# Edits to a minibinder against nicotinamide-nucleotide amidohydrolase PncC

The target is nicotinamide-nucleotide amidohydrolase PncC from Flavobacteriales.

Target sequence: MNSIELQKKLLEYISKSLMSTDETISIVESVTSGCLQLAFSQMPNASLFYKGGMTAYTILEKVRLLNVDREEAEECNCVSENITEVMALNVAKLFESDWSIATTGYCLPIRNSEYKIFAYFSFAYKGEVILTKKLELHPKTQALNAQLYYTEFILGCFKSEINKMLILK

Starting binder sequence: MKFEDLTDKQKYAVLRFAMYGKSAEEYLKNNFSKEVVELAKEIYEKYDDIDEDELMEAARKYRDILGLD

Here is the predicted structure of the unmutated complex.
Amino acid sequence: MNSIELQKKLLEYISKSLMSTDETISIVESVTSGCLQLAFSQMPNASLFYKGGMTAYTILEKVRLLNVDREEAEECNCVSENITEVMALNVAKLFESDWSIATTGYCLPIRNSEYKIFAYFSFAYKGEVILTKKLELHPKTQALNAQLYYTEFILGCFKSEINKMLILK
Amino acid sequence: MKFEDLTDKQKYAVLRFAMYGKSAEEYLKNNFSKEVVELAKEIYEKYDDIDEDELMEAARKYRDILGLD
């Protein structure tokens, strides 16, 4: 099935960029539930830069493993800019990676999401958050496709941020 | 104006807007004519008519053709 196949040229570009700077990355997901990790594992030479990742799906696991504030997480169902940024910073610490990507959000239009489908994602680099964005999808987007749409958008944004860092060097 | 009449670059922008809506709106408005923007919004408003697998495959196709990686 071609729907799981990610953009090969995008994956190759990210691989070459990370190898060119000899930098590493780790991933923490919630809503995308392994799609980002799958994408990184399929990149050429992934073992040279992909340190690993995790899916932290529940409030308890985000608190326990990623030091997310429990009270804040309960207030927003773990879906906020700040929680996403904390997840990015702390997964990078756990894996000792230069880069990290974190995401949390919704793939179904449920009452808690006010019947919207959206996610936050955040990139951290060497202990600093460099990008945090909200991505909203059409509320009729099918759940599996929502995960793929998030993943492709996030990877495209990551390519752009790597390019900015390469130019600054 | 019809989708088939668009250039490859215009087609890609319209398809991205169908996938990402507001999150892709700035790129669309800043780089394309009002007619292209209006077509993209019309397609997005008729989301029930969109086959999501075909949308994703088409967006990947035009991204490849345009060499955007």

All structures here are predicted, and every outcome is computed from them rather than measured.

## E52D

Glu52, in binder helix 4, rests against target Thr141, Gln142 and Asn145, hydrogen bonding to Asn145 and the Gln142 backbone. Shortened to aspartate, it gives a mutant that underperforms the parent sequence, here the starting design, in silico.

Asp52 keeps the Gln142 bond and adds one from its backbone to target Tyr149, but Asn145 now bonds to binder Asp53. Binder Ser23 and Tyr47 also lose contacts. The shorter side chain probably cannot bridge Gln142 and Asn145.

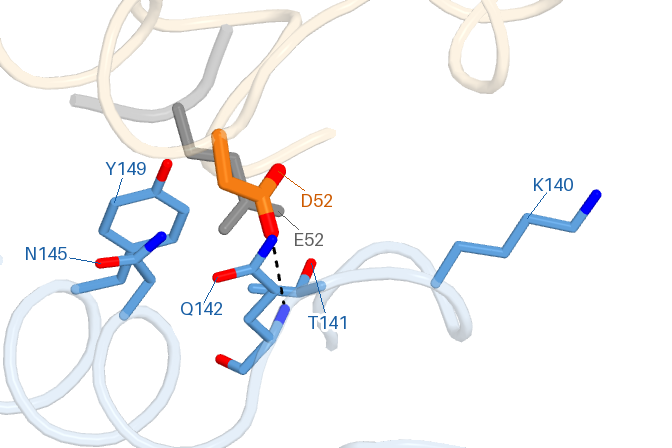
E52D, with the old side chain in gray, the new one in orange, and target Lys140, Thr141, Gln142, Asn145 and Tyr149 in blue. In every panel, a dashed line is a polar contact in that particular model; only those that persist from model to model count as bonds in the text.

## R16Y/L68F/D69N

Binder Arg16 and Leu68 only graze target Phe153 and Lys159, respectively, while the terminal Asp69 lies against target Lys9 and Leu10. With all three replaced, the mutant underperforms in silico.

Tyr16 settles against Phe153 and the Phe68 backbone bonds to Lys159, but Asn69 leaves Lys9 and Leu10. That loss may outweigh the gains, although the edits cannot be separated.

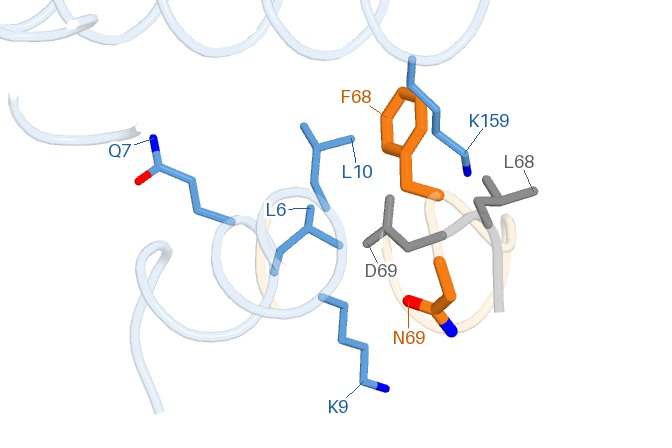
D69N and L68F with target Leu6, Gln7, Lys9, Leu10 and Lys159.

## Y20L/Y47T/D69E

Tyr20, in binder helix 1, sits among target Leu135, Leu137, Tyr149 and Phe153 and hydrogen bonds to the Tyr149 backbone. Binder loop residue Tyr47 lies along target His138, Lys140 and Thr141, bonding to the last. Editing both, along with Asp69 beside target Lys9 and Leu10, makes the design underperform by a wide margin in silico.

No reliable binding mode is predicted. Removing two aromatic rings plausibly strips away too much buried surface.

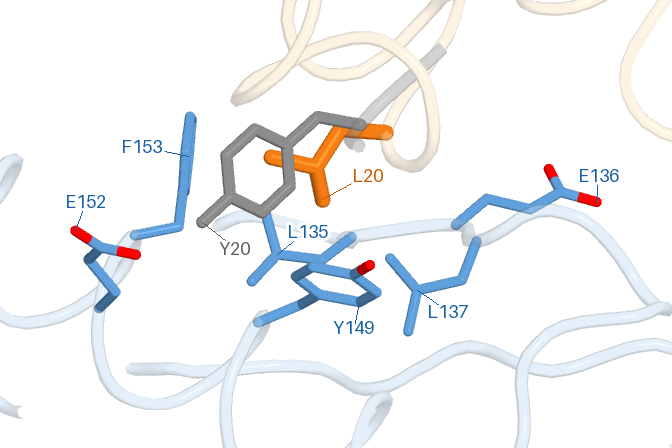
Y20L with target Leu135, Leu137, Tyr149 and Phe153.

## S23Q

Ser23, in binder helix 2, hydrogen bonds to the backbone of target Glu136 and touches Phe153. The glutamine mutant greatly underperforms the parent sequence in silico.

Its placement on the target is uncertain. Serine can bond to a strand backbone at close range, where a longer side chain may not fit.

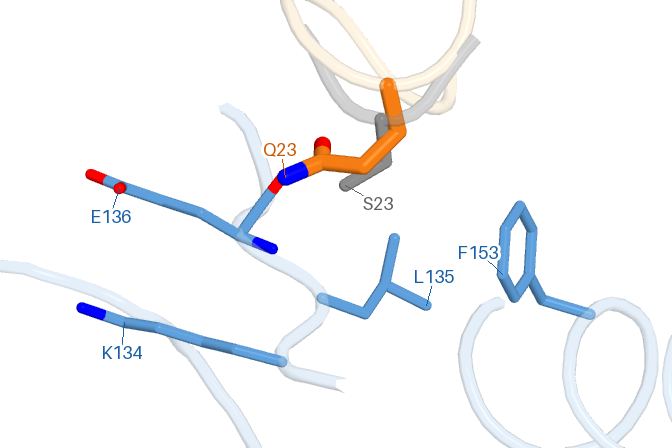
S23Q with target Lys134, Leu135, Glu136 and Phe153.

## Y44H/D64R/D69T

Tyr44, in binder helix 3, leans on target His138. Binder Asp64 hydrogen bonds to target Gln7, and Asp69 meets target Lys9 and Leu10. In silico, the triple mutant underperforms severely.

The modelled complex is too uncertain to read for contacts. A smaller, more polar ring at position 44 may cover His138 poorly, but the other edits could contribute.

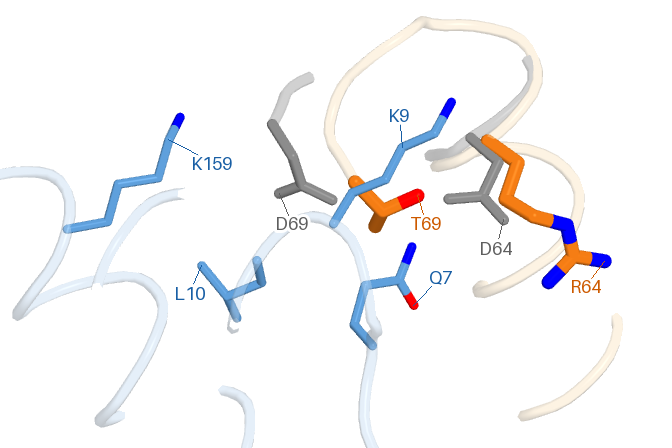
D69T and D64R, superimposed on the parent pose, with target Gln7, Lys9, Leu10 and Lys159.

## E52Y

This edit puts an aromatic ring where binder Glu52 bonds to target Asn145 and the Gln142 backbone. The result underperforms the parent sequence heavily in silico.

No convincing complex emerges. Tyrosine is probably too bulky and rigid to reproduce the hydrogen bonds at this polar site.

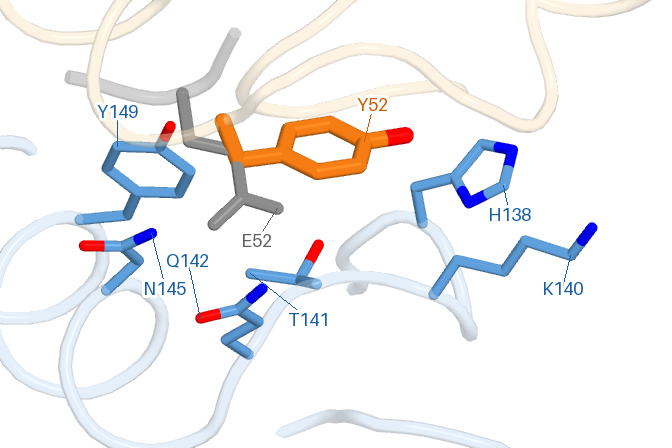
E52Y with target Lys140, Thr141, Gln142 and Asn145.

## Y20F

Y20F removes only the hydroxyl of binder Tyr20, which bonds to the target Tyr149 backbone from within the patch formed by Leu135, Leu137, Tyr149 and Phe153. This mutant underperforms in silico.

Phe20 still meets Leu135, Tyr149 and Phe153, but loses the hydrogen bond and the Leu137 contact. The hydroxyl appears to help position the ring, even in largely hydrophobic surroundings.

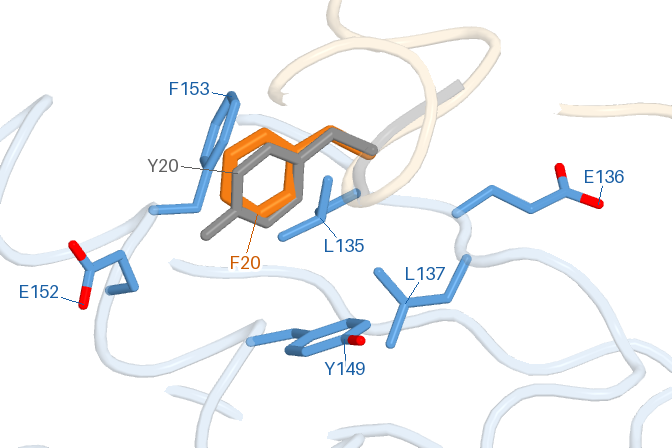
Y20F with target Leu135, Leu137, Tyr149 and Phe153.

## M19K/M56S/D64T

Binder Met19 and Met56 both lie against target Tyr149, with Met56 also reaching Leu148, and binder Asp64 bonds to target Gln7. Changing the three together yields a mutant that underperforms markedly in silico.

The binder finds no well-defined position. A charge at 19 and a small polar residue at 56 would both be expected to erode the hydrophobic cover over Tyr149, though neither is tested alone.

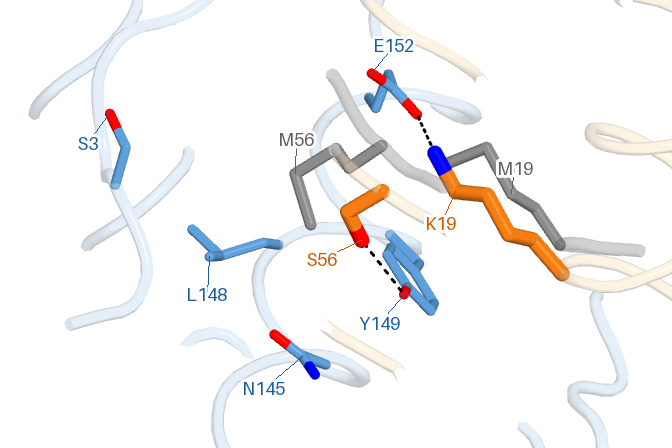
M19K and M56S with target Asn145, Leu148, Tyr149 and Glu152.

## R16M

Arg16, in binder helix 1, makes only glancing contact with target Phe153. With methionine there, the design underperforms the parent sequence in silico.

Met16 has no persistent partner on the target. So small a change in contacts does not explain the result.

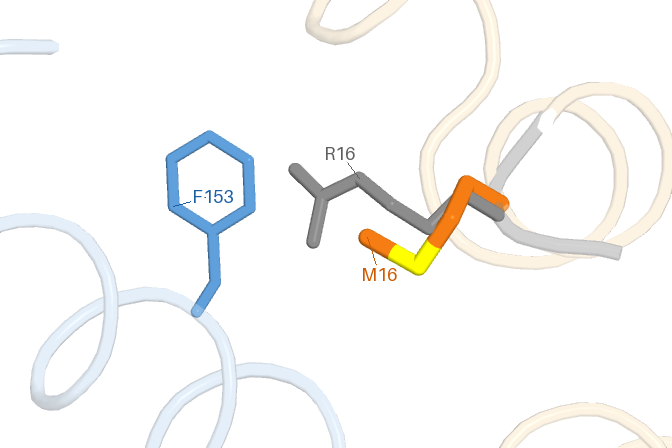
R16M with target Phe153.

## Y44L

Leucine replaces binder Tyr44, whose ring rests on target His138. In silico, this single mutant underperforms by a large margin.

The prediction no longer settles on a bound arrangement. His138 may need a broad, flat partner, which branched leucine cannot supply despite being hydrophobic.

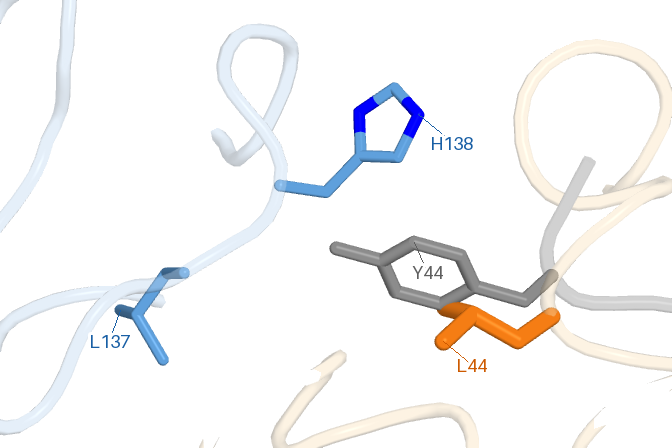
Y44L with target Leu137 and His138.

## D53E/L55I/R60E

In binder helix 4, Asp53 brushes target Met1, Ser3 and Asn145, and Leu55 brushes target Tyr149. Arg60 forms a salt bridge with target Glu152 and bonds to the backbones of target Asn2 and Glu5. The combined mutant strongly underperforms in silico.

New contacts cannot be assigned with confidence. Reversing the charge beside Glu5 and Glu152 is a likely cause, although the two conservative edits may also matter.

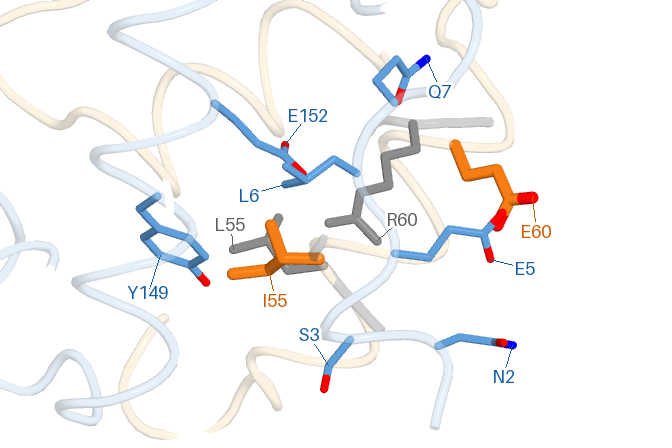
R60E and L55I, superimposed on the parent pose, with target Asn2, Glu5, Tyr149 and Glu152.

## E52Q

E52Q swaps a carboxylate for an amide of similar length where binder Glu52 contacts target Thr141, Gln142 and Asn145. The mutant outperforms the parent sequence in silico and takes its place.

Gln52 keeps the bonds to Gln142 and Asn145, adds one to the target Lys140 backbone, and bonds through its own backbone to target Tyr149. Binder Met56 gains contact with target Glu152, while binder Ser23 and Tyr47 lose their bonds to target Glu136 and Thr141. Glutamine probably suits this loop because it retains glutamate's reach and can also donate a hydrogen bond to a backbone carbonyl.

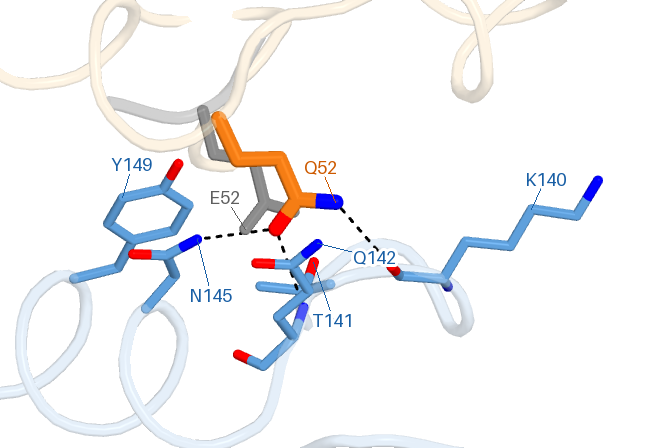
E52Q with target Lys140, Thr141, Gln142, Asn145 and Tyr149.

## R16K/Y20L/E57P

In the parent sequence, now carrying E52Q, Tyr20 contacts target Leu135, Tyr149 and Phe153. Binder Arg16 skims target Phe153, and binder Glu57 skims the target's N-terminus. Editing all three produces a mutant that underperforms in silico.

Leu20 keeps Leu135 and Phe153 but neither touches nor bonds to Tyr149, and Lys16 and Pro57 make no lasting contact. The loss at position 20 is consistent with Y20F, and proline may additionally distort helix 4.

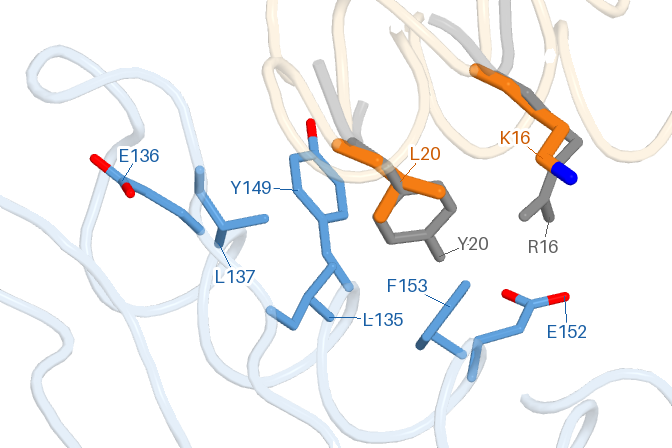
Y20L and R16K with target Leu135, Leu137, Tyr149 and Phe153.

## M19Y/S23N/Q52E

Binder Met19 rests on target Tyr149, Ser23 lightly touches target Lys134 to Glu136, and Gln52 bonds to target Lys140, Gln142, Asn145 and Tyr149. This mutant, which restores the original glutamate, underperforms sharply in silico.

No dependable complex is predicted. The reversion removes the amide donor, but the starting design docks with glutamate, so the larger residues at 19 or 23 probably contribute.

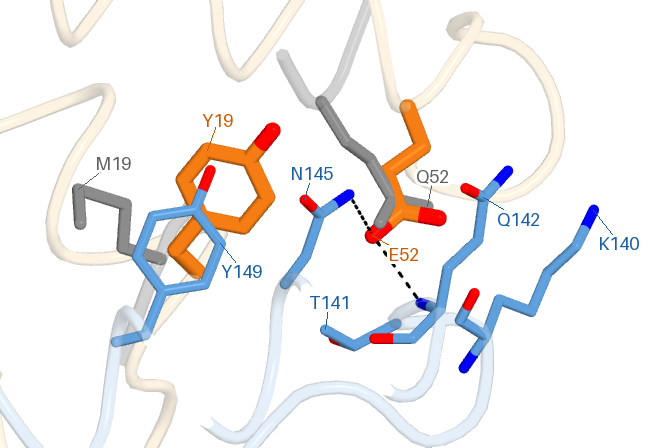
Q52E and M19Y with target Lys140, Gln142, Asn145 and Tyr149.

## Y44W/L55Q/R60K

Binder Tyr44 lies on target His138, and Leu55 grazes target Tyr149. In this parent sequence, Arg60 runs along target Leu6 and Gln7 and pairs with Glu152. The three edits together greatly underperform in silico.

Trp44 stays on His138 and adds a backbone hydrogen bond, while Gln55 bonds to Tyr149. Lys60 bonds to the target Glu5 backbone but lacks the Glu152 salt bridge. That loss, or a polar residue at 55 unsettling the binder's fold, may outweigh the new bonds.

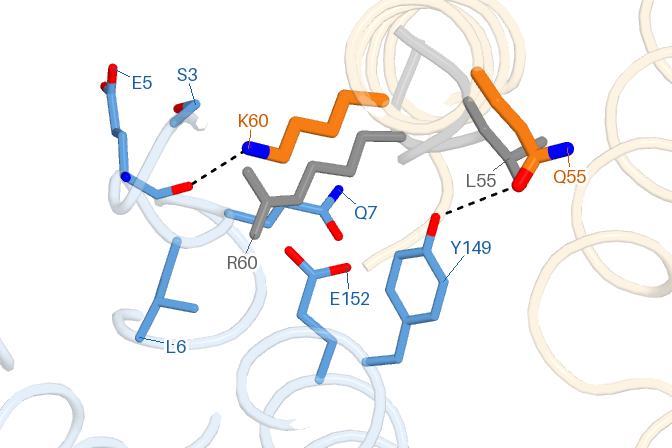
R60K and L55Q with target Glu5, Leu6, Gln7, Tyr149 and Glu152.

## M19I/K41E/D64R

Binder Met19 contacts target Tyr149, Lys41 in helix 3 has no regular target partner, and Asp64 in helix 4 now only brushes target Lys9. In silico, the mutant outperforms the parent sequence, and all three edits are carried forward.

Ile19 remains on Tyr149, Glu41 stays out of the interface, and Arg64 forms a salt bridge with target Glu5. Binder Arg60 also meets Glu5, and Asp69 pairs backbone to backbone with target Lys9. Binder Met56 trades target Glu152 for Asn145, and Gln52 loses its Tyr149 bond. The new salt bridge is a plausible contributor, but no edit is isolated, and D64R also occurs in the much poorer Y44H/D64R/D69T.

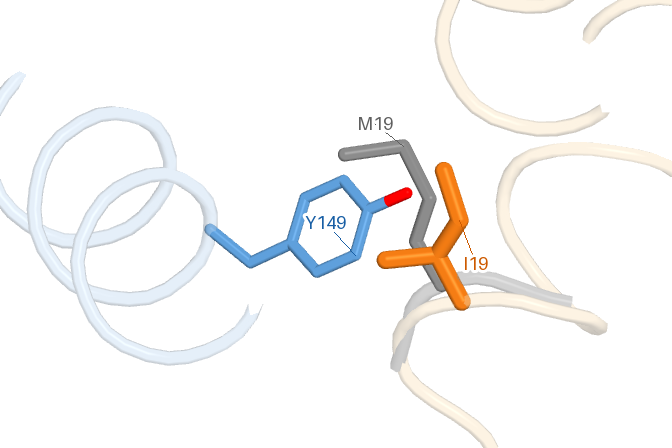
M19I with target Tyr149.

## R16P/Y47F/R63K

In the new parent sequence, Arg16 grazes target Phe153, while Tyr47 lies on target His138 and Lys140 and again bonds to Thr141. Binder Arg63 bonds to target Gln7 and pairs with Glu152. Replacing these residues makes the design underperform severely in silico.

The bound orientation is unresolved. Proline may disrupt helix 1, phenylalanine lacks the hydroxyl for Thr141, and lysine may not span both partners of Arg63.

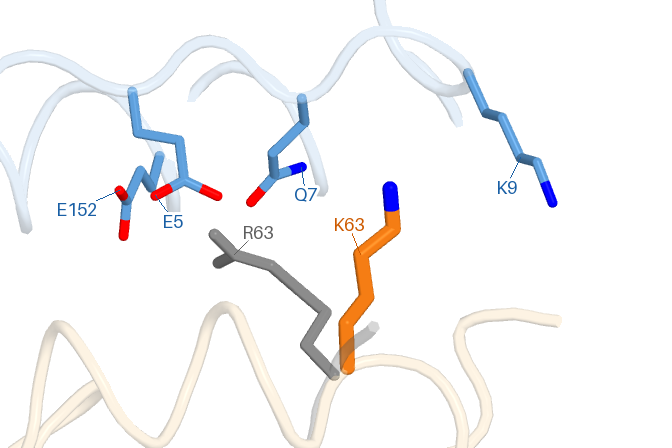
R63K, superimposed on the parent pose, with target Glu5, Gln7, Lys9 and Glu152.

## Y47F/D53Q/L55W

Binder Tyr47 contacts target His138, Lys140 and Thr141, whereas Asp53 and Leu55 only skim the target's N-terminus and Tyr149, respectively. The mutant underperforms the parent sequence by a wide margin in silico.

Phe47 keeps its packing but loses the Thr141 bond, Gln53 meets target Ser3, and Trp55 makes no sustained target contact. Binder Arg60 loses its bond to the Ser3 backbone. The missing hydroxyl may matter, as may crowding of the binder's helices by tryptophan.

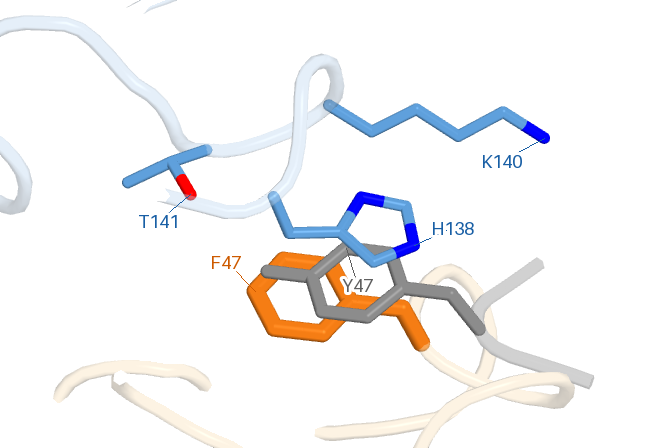
Y47F with target His138, Lys140 and Thr141.

## L55F

Binder Leu55, at the fringe of target Tyr149, becomes phenylalanine. On its own, this edit causes the design to underperform heavily in silico.

No credible binding mode is predicted. Since leucine contributes little direct contact, it probably supports the binder's own packing, an inference that fits the poor mutants carrying isoleucine, glutamine or tryptophan here.

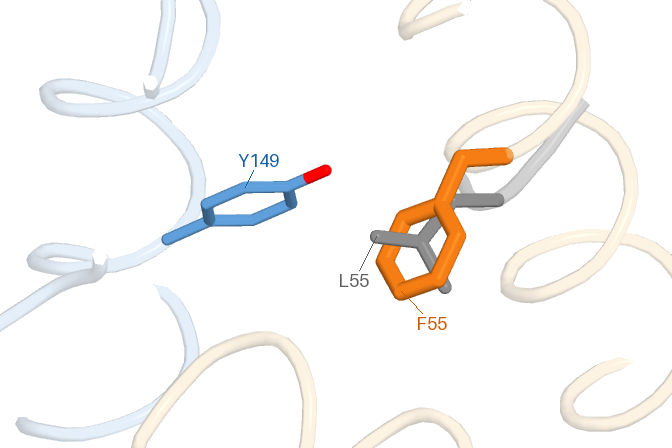
L55F with target Tyr149.

## M19I/K41E/E52Q/D64R

The best design overall carries these four edits and far outperforms the starting design in silico, with a confidently predicted interface.

Final binder sequence: MKFEDLTDKQKYAVLRFAIYGKSAEEYLKNNFSKEVVELAEEIYEKYDDIDQDELMEAARKYRRILGLD

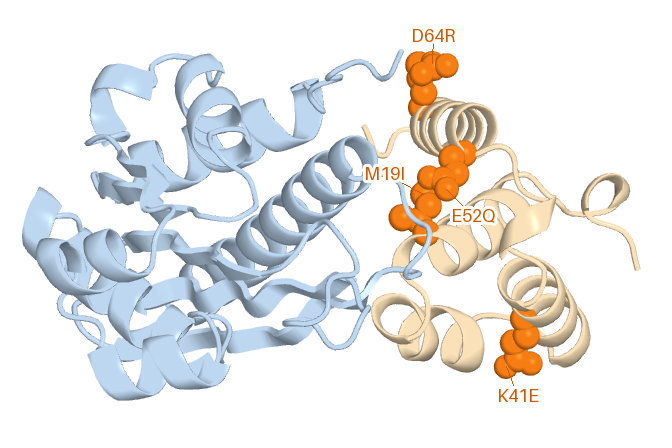
The final complex, with the target in pale blue, the binder in pale orange and the side chains of M19I/K41E/E52Q/D64R as orange spheres.

Against the target's hydrophobic patch of Leu135, Leu137, Leu148, Tyr149 and Phe153, the predictions favor tyrosine at binder position 20, with both its ring and its hydroxyl, accompanied by nonpolar residues such as Ile19 and Met56. From target His138 to Asn145, they favor binder tyrosines at 44 and 47 and a glutamine at 52 that can both donate and accept hydrogen bonds. Binder Asp48, which is never edited, adds a salt bridge to target Lys140. Target Glu5 and Glu152 are met by binder arginines at 60, 63 and 64, although these positions are tested only in combination.

The predictions disfavor leucine at binder position 44, a shorter or aromatic residue at 52, and a longer side chain at 23. Combined edits also argue against polar residues at 19 and 56, an acid at 60, and prolines within helices. Binder Arg16 and Leu55 appear best retained, even though they scarcely reach the target.